Target, a type I restriction modification DNA specificity domain-containing protein from the Terrabacteria group (possibly one domain of it): MSLNSALSWEQRKVSELFRVTRGYVLAATQTETTKTDEKPYPVYSSQTKDKGLMGYYKDYLYEDAITWTTDGANAGTVNYRAGKFYCTNVCGVLLSNEVKANQMIAEALNSVAKGYVSYVGNPKLMNNVMADIVIQIPTQAEEREQLSSFFAKLDNLITLHQCKFQIVSKQRKARLRRRAFEFTVIFALIVL

Starting minibinder, 63 residues: MTKEEKKEAYKELFKDLYELAKEFVKEMAKRLTPEQRKKLEKADKEEFKGMYTEVVEEDEKNE

A model of the two together, with the target as the first chain:
């Protein structure tokens, strides 16, 4: 019995795993800059700051889903959105279907999506192009959940140690996180 | 922090990373064969030793 039988990976198209949709038009003037009881739901758009957070709104469109920026300078930026949220029509949305959307999948997509952006005119990553992107994921749902939980714990642990000691190179925090993450992922893939 | 204190901080970090990686593999490997378990014990020590040394050495160059 090979190591791969304990943690099997497969290449899957986005369209095989998720329902591909998009946000709806909403002007920034309809949002508040701060969260209130009347407007509790974050609204995401194509802004560079705060991972695209535009403001807060009274309604939501989706819950626990992946968004990507379809148009503009930030086209191909992929984020996981926990909880109930709204997003504008410059966001594509991947809704859970065969596979549950989570942080791990969003990171995997974010690492490759920019390479699929069309730069003919305004930069674009259209729904049909996103739908055909291939990613590698564990075959079993339980394995995907465990891996997503592991990566969340890893990120939290690295951040905690950086904060706790404060003098572990502030300039190298992102590099330390990436290297530690890469070694841990390679370790898991090689052994399992 | 002194160089010695920094090295101890990194050692603590990678000790915790090592334990997290072991926990992850045990959760994923509900039905590991004896060969897979043996490979896990060998590989995890070598990988984390290498990572610890590399990170400490690189950080010292950038001071």
């Amino acid at each position: 019995m090979s190591l791969n039988s304990a943690l099997s990976w497969e290449q899957r198209k986005v369209s095989e795993l998720f329902r591909v949709t998009r946000g709806y038009v909403l002007a920034a003037t309809q949002t508040e800059t701060t969260k209130t009881d009347e407007k509790p739901y974050p609204v995401y758009s194509s802004q560079t700051k705060d991972k695209g957070l535009m403001g807060y709104y009274k309604d939501y469109l989706y819950e626990d889903a992946i968004t990507w920026t379809t148009d503009g300078a930030n086209a191909g930026t992929v984020n996981y959105r926990a909880g109930k949220f709204y997003c504008t029509n410059v966001c594509g949305v991947l809704l859970s279907n065969e596979v549950k959307a989570n942080q791990m999948i969003a990171e995997a997509l974010n690492s490759v999506a920019k390479g699929y952006v069309s730069y003919v005119g305004n930069p674009k990553l259209m729904n049909n192009v996103m739908a055909d992107i291939v990613i590698q994921i564990p075959t079993q749902a339980e394995e995907r959940e465990q891996l997503s939980s592991f990566f969340a714990k890893l990120d939290n642990l690295i951040t905690l140690h950086q904060c706790k000691f404060q003098i572990v190179s502030k300039q190298r925090k992102a590099r330390l996180r990436r290297r530690a993450f890469e070694f841990t992922v390679i370790f898991a893939l090689i052994v399992l | 922090m002194t160089k010695e204190e920094k090295k101890e901080a990194y050692k603590e970090l990678f000790k915790d990373l090592y334990e997290l990686a072991k926990e992850f593999v045990k959760e994923m490997a509900k039905r590991l064969t004896p060969e897979q378990r043996k490979k896990l014990e060998k590989a995890d020590k070598e990988e984390f030793k290498g990572m610890y040394t590399e990170v400490v050495e690189e950080d010292e160059k950038n001071e």

The site was a largely helical, hydrophobic surface with charged margins. The binder's first helix lay along target L147, F150, L154 and L157, while its second covered target F183 and F187 and offered carboxylates to target R172, R175 and R179. All structures and binding effects described here were computed, not measured. Each candidate was made from the best design so far, the incumbent, and compared with it.

Binder changes L13→F and Q36→N together left predicted binding about the same. In the first helix, L13 had rested on target H161, and phenylalanine also reached L157, I158, F165 and L176. Position 36, in the second helix, stayed marginal. The broader contact brought no net gain, and neither change was kept.

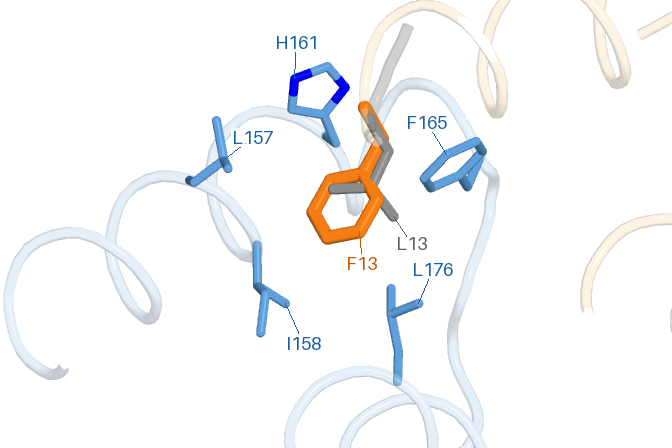
L13→F, with the old side chain gray, the new one orange, and target L157, I158, H161, F165 and L176 blue. In every panel, a dashed line is a polar contact in that particular model; the discussion ignores those that don't recur across predictions.

V25→L with K39→M was predicted to impair binding. V25 had sat against target F187 and V191, while K39 only grazed I190 and V191. Leucine may have crowded a space suited to valine, but the candidate could not be placed reliably, leaving the cause uncertain.

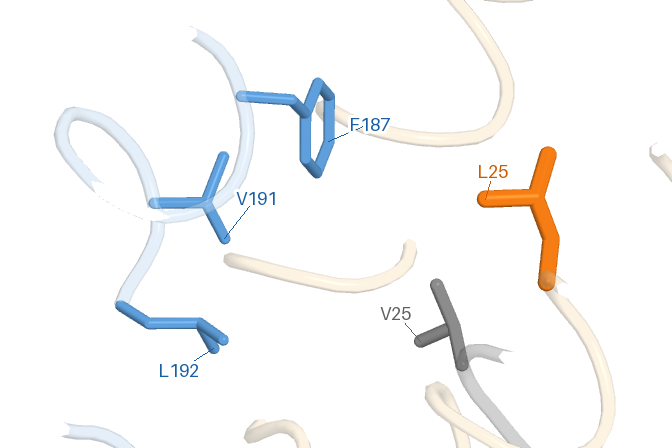
V25→L beside target F187, V191 and L192.

The candidate carrying Y10→Q and D16→E was expected to be a weaker binder. Y10 had brushed target V168, and D16 had lain against target L157 while hydrogen bonding to H161. An extra methylene could have misaligned that bond, although no dependable model emerged to show it.

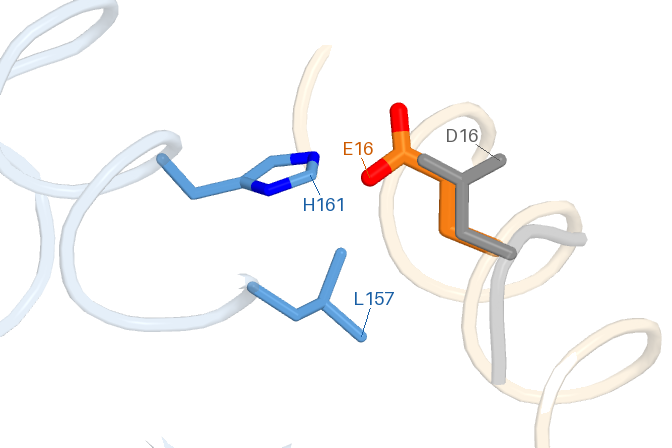
D16→E with target L157 and H161.

With Q36→K and D44→N, the modelled interface improved. Position 36 exchanged a faint contact with target L3 for one with L192, and position 44 moved from target F187 to F183. The binder shifted, bringing its L17, L20 and A21 against target L154, L157 and F150, respectively. A neutral amide may suit the aromatic surface better than a carboxylate, but neither change was tested alone. Both entered the incumbent.

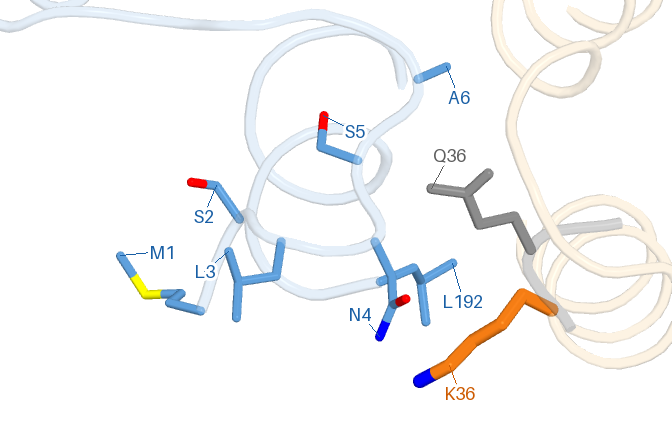
Q36→K near target L192 and the target's N-terminal residues M1 to A6.

L13→I and D59→S were computed to be strongly unfavorable. L13 had contacted target H161 and I167, and D59 had formed a salt bridge with target R172. No trustworthy arrangement was found; the lost charge, the β-branched side chain or both may have been responsible.

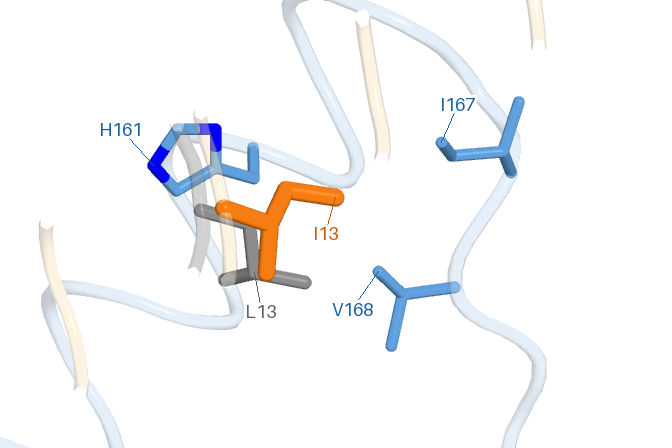
L13→I beside target H161, I167 and V168.

For F24→L, the predicted effect was positive. Leucine retained the ring's contacts with target L147 and F150 and relinquished Q146. Elsewhere, binder Y10, V25 and L40 gained contacts with target R172, F187 and I190, respectively, suggesting that a smaller hydrophobe let both helices settle. L24 was carried forward.

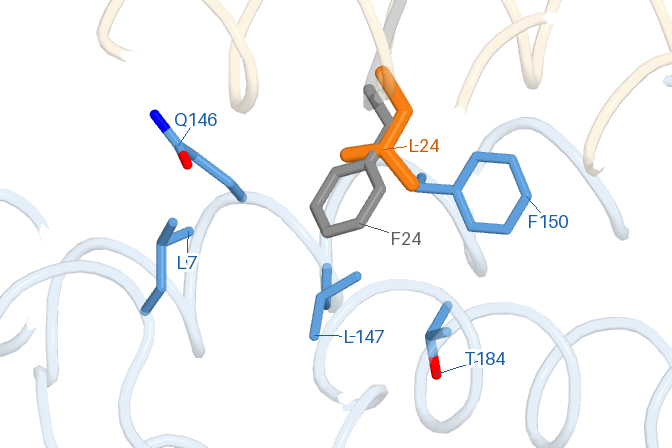
F24→L among target L7, Q146, L147, F150 and T184.

On introducing Y10→F and E27→I, the modelled interface deteriorated. F10 still lay against target I167 and R172 but, lacking the hydroxyl, made no hydrogen bond to R172. I27 reached target Q146, where glutamate had had no lasting partner. That gain apparently could not offset the missing bond and the packing lost by binder L17, L20 and A21.

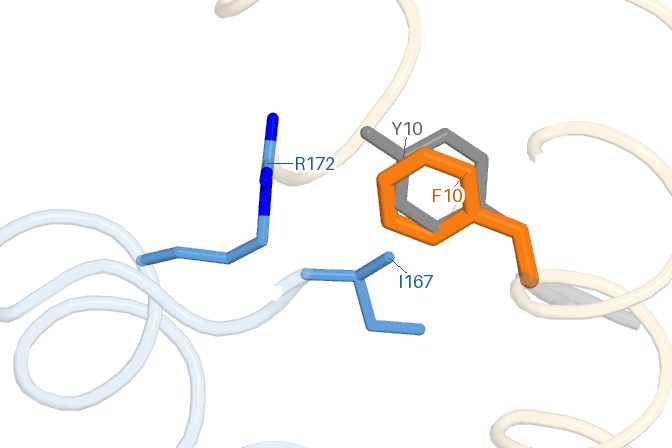
Y10→F with target I167 and R172.

A43→I with E54→D was predicted to impair binding severely. In the second helix, A43 had skimmed target F183 and I190; isoleucine engaged I190, and D54 preserved the salt bridge to target R179. Binder Y10, A21 and V25 all lost contacts, so the cost may have fallen on the first helix.

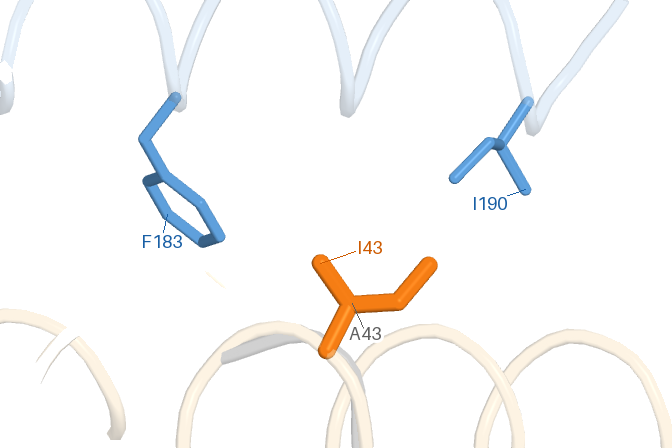
A43→I beside target F183 and I190.

A43→L alone had a strongly negative predicted effect. Leucine likewise turned a glancing contact with target I190 into a firm one, but binder L17, L20 and A21 parted from target L154, L157 and F150. The added bulk seemed, in this setting, to unseat the neighboring helix.

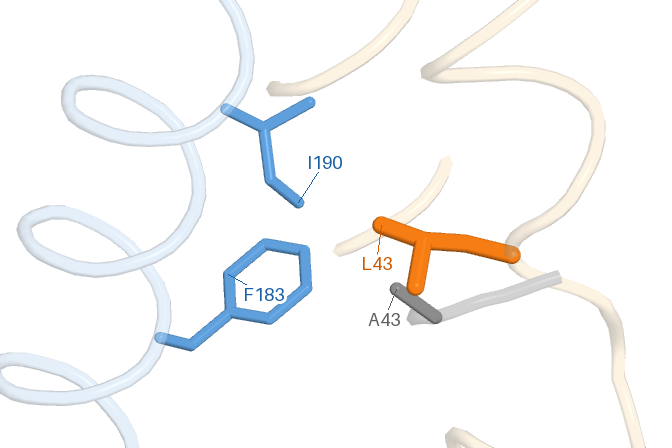
A43→L beside target F183 and I190.

The combination of A9→E and R31→L was expected to give a much weaker binder. A9 had nestled against target F165 and I167, whereas R31, in the connecting loop, scarcely met target A6. A carboxylate in a hydrophobic niche was a plausible cause, though the complex was too uncertain to confirm it.

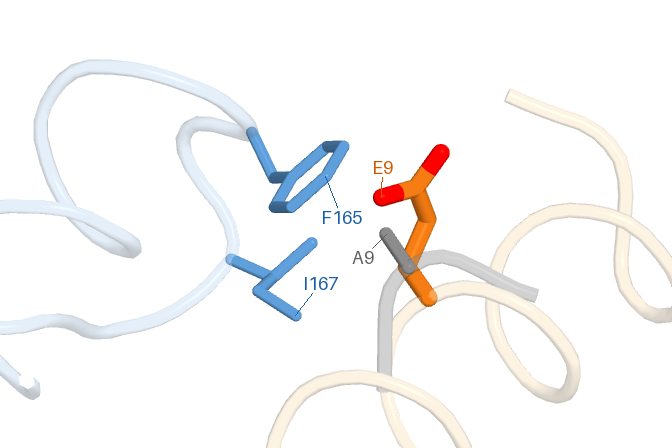
A9→E with target F165 and I167.

L13→F, now paired with E47→A, was computed to be highly unfavorable. F13 kept target H161 and traded I167 for L157, I158, V168 and L176. Alanine surrendered both E47's salt bridge to target R179 and its packing against F183, and binder E12 lost its bridge to target K164. Because F13 had been tolerated earlier, suspicion fell on A47, although the backgrounds differed.

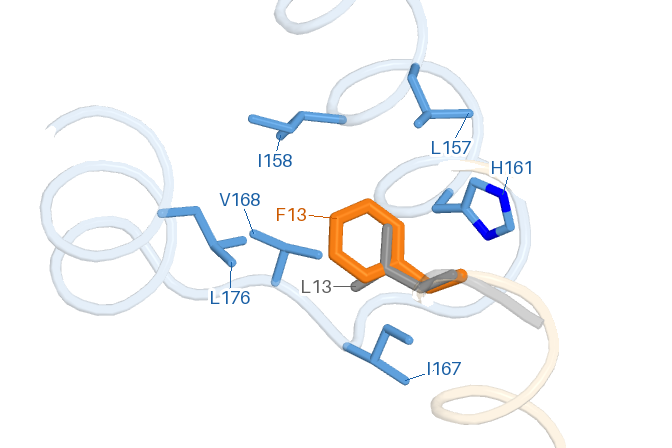
L13→F among target L157, I158, H161, I167, V168 and L176.

The predicted effect of L24→K with G50→V was negative. Lysine maintained contact with target L147 and F150, adding a salt bridge to E143 and a hydrogen bond to Q146. Position 50 remained at the fringe of target R179. The new polar bonds may not have repaid the partial burial of a charge, and binder L40 also lost target I190.

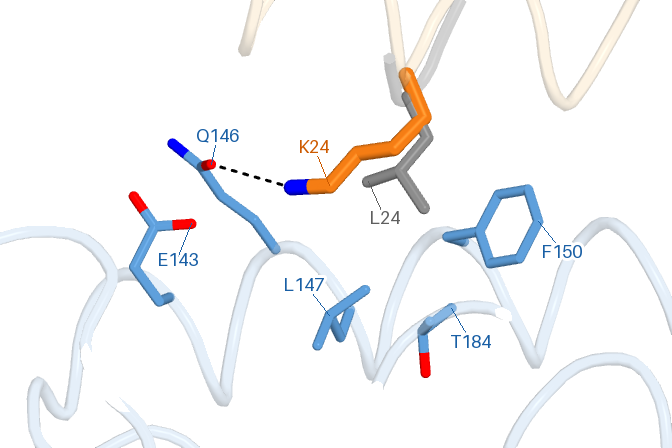
L24→K among target E143, Q146, L147, F150 and T184.

With L17→F, the modelled interface deteriorated sharply. Leucine had contacted target L154 and L157; the ring kept L154 and reached F150, L176 and A180. Meanwhile binder L13, L20 and A21 lost target I167, L157 and F150, respectively, as though the ring had made room at its neighbors' expense.

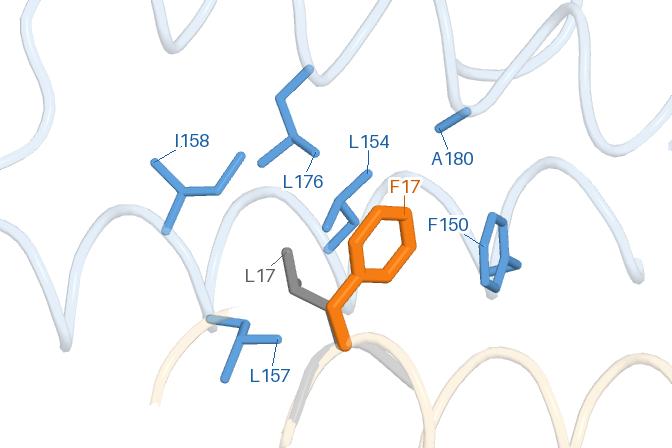
L17→F among target F150, L154, L157, L176 and A180.

A43→L together with E47→T was predicted to improve binding. L43 now lay across target F183, I186 and F187, instead of leaning on I190 as it had alone. T47 gave up the salt bridge to target R179 but packed against that residue, made a backbone hydrogen bond with it and retained F183. Since only threonine distinguished this candidate from A43→L alone, the shorter side chain probably allowed leucine a different seat. The pair joined the incumbent.

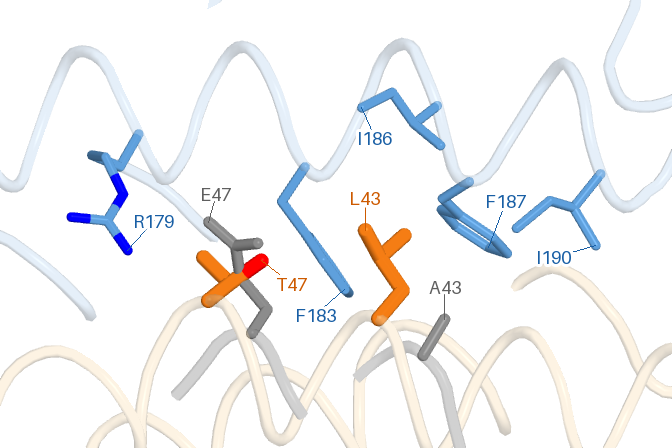
A43→L and E47→T with target R179, F183, I186, F187 and I190.

E46→D and E54→Y were computed to be markedly unfavorable. Position 46 stayed barely within reach of target R179. Tyrosine lay against target R175 and R179 and made a backbone hydrogen bond with R175, but E54's salt bridge was gone. Removing the remaining ion pair with R179 may have outweighed the new contacts.

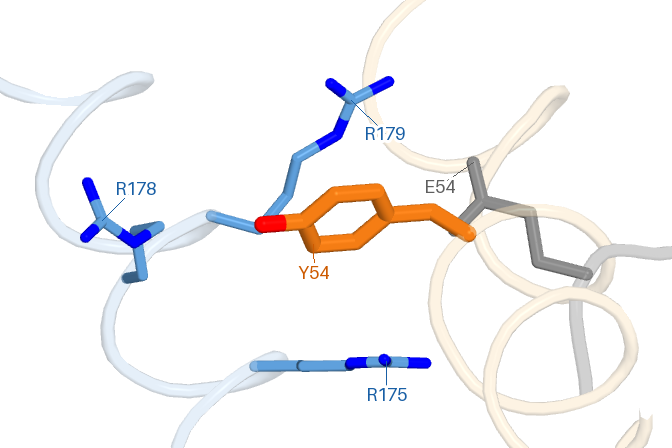
E54→Y beside target R175, R178 and R179.

The L40→F candidate was expected to be a far weaker binder. The ring kept target F187 but exchanged I190 for F183, while binder L17, L24 and K39 lost target L176, F187 and I190, respectively. Phenylalanine appeared too bulky for this closely fitted patch.

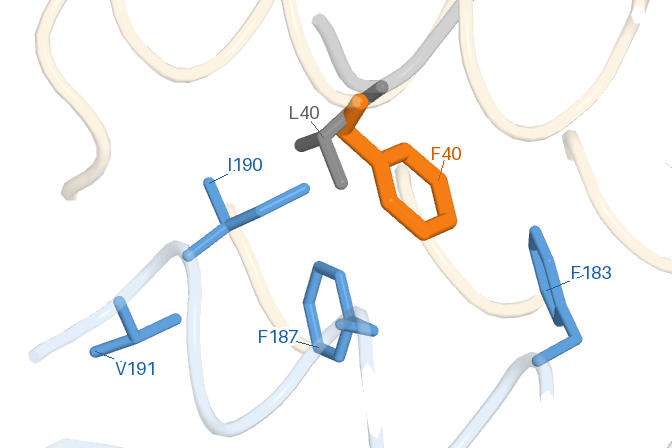
L40→F among target F183, F187, I190 and V191.

The best design carried F24→L, Q36→K, A43→L, D44→N and E47→T. Its interface was modelled with confidence, and it was predicted to bind far better than the starting design.

Final sequence: MTKEEKKEAYKELFKDLYELAKELVKEMAKRLTPEKRKKLEKLNKETFKGMYTEVVEEDEKNE

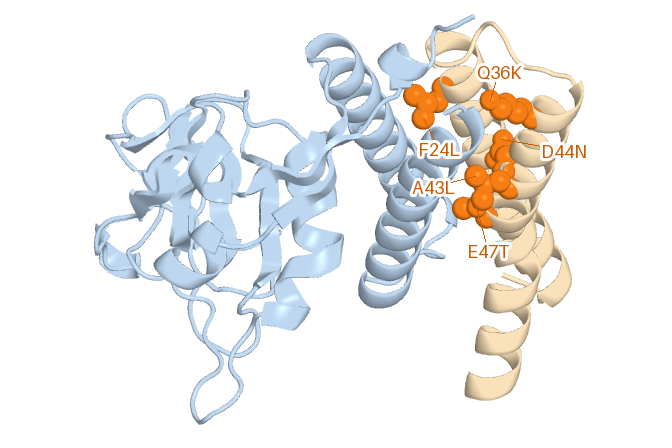
The final complex, with the target pale blue, the binder pale orange and the side chains that differ from the start as orange spheres.

Overall, the predictions favored an aliphatic core of moderate size: binder L17, L20 and L24 along the target's L147 to L157 face, and binder V25, M28, L40 and L43 around target F187. L43 was favorable only alongside T47, and N44 and K36 were supported only as a pair. At the margins, the preferred design kept a small A9 against target F165 and I167, hydrogen bonds from Y10 and D16 to target R172 and H161, and acidic E54, E58 and D59 facing the target's arginines.

The predictions argued against phenylalanine at binder positions 17, 24 and 40. With less certainty, because the changes came in pairs, they also disfavored charge at 9 or 24, alanine at 47, and loss of the carboxylate at 54 or 59. A side chain's extra contacts generally brought no predicted benefit when they cost the binder its packing elsewhere.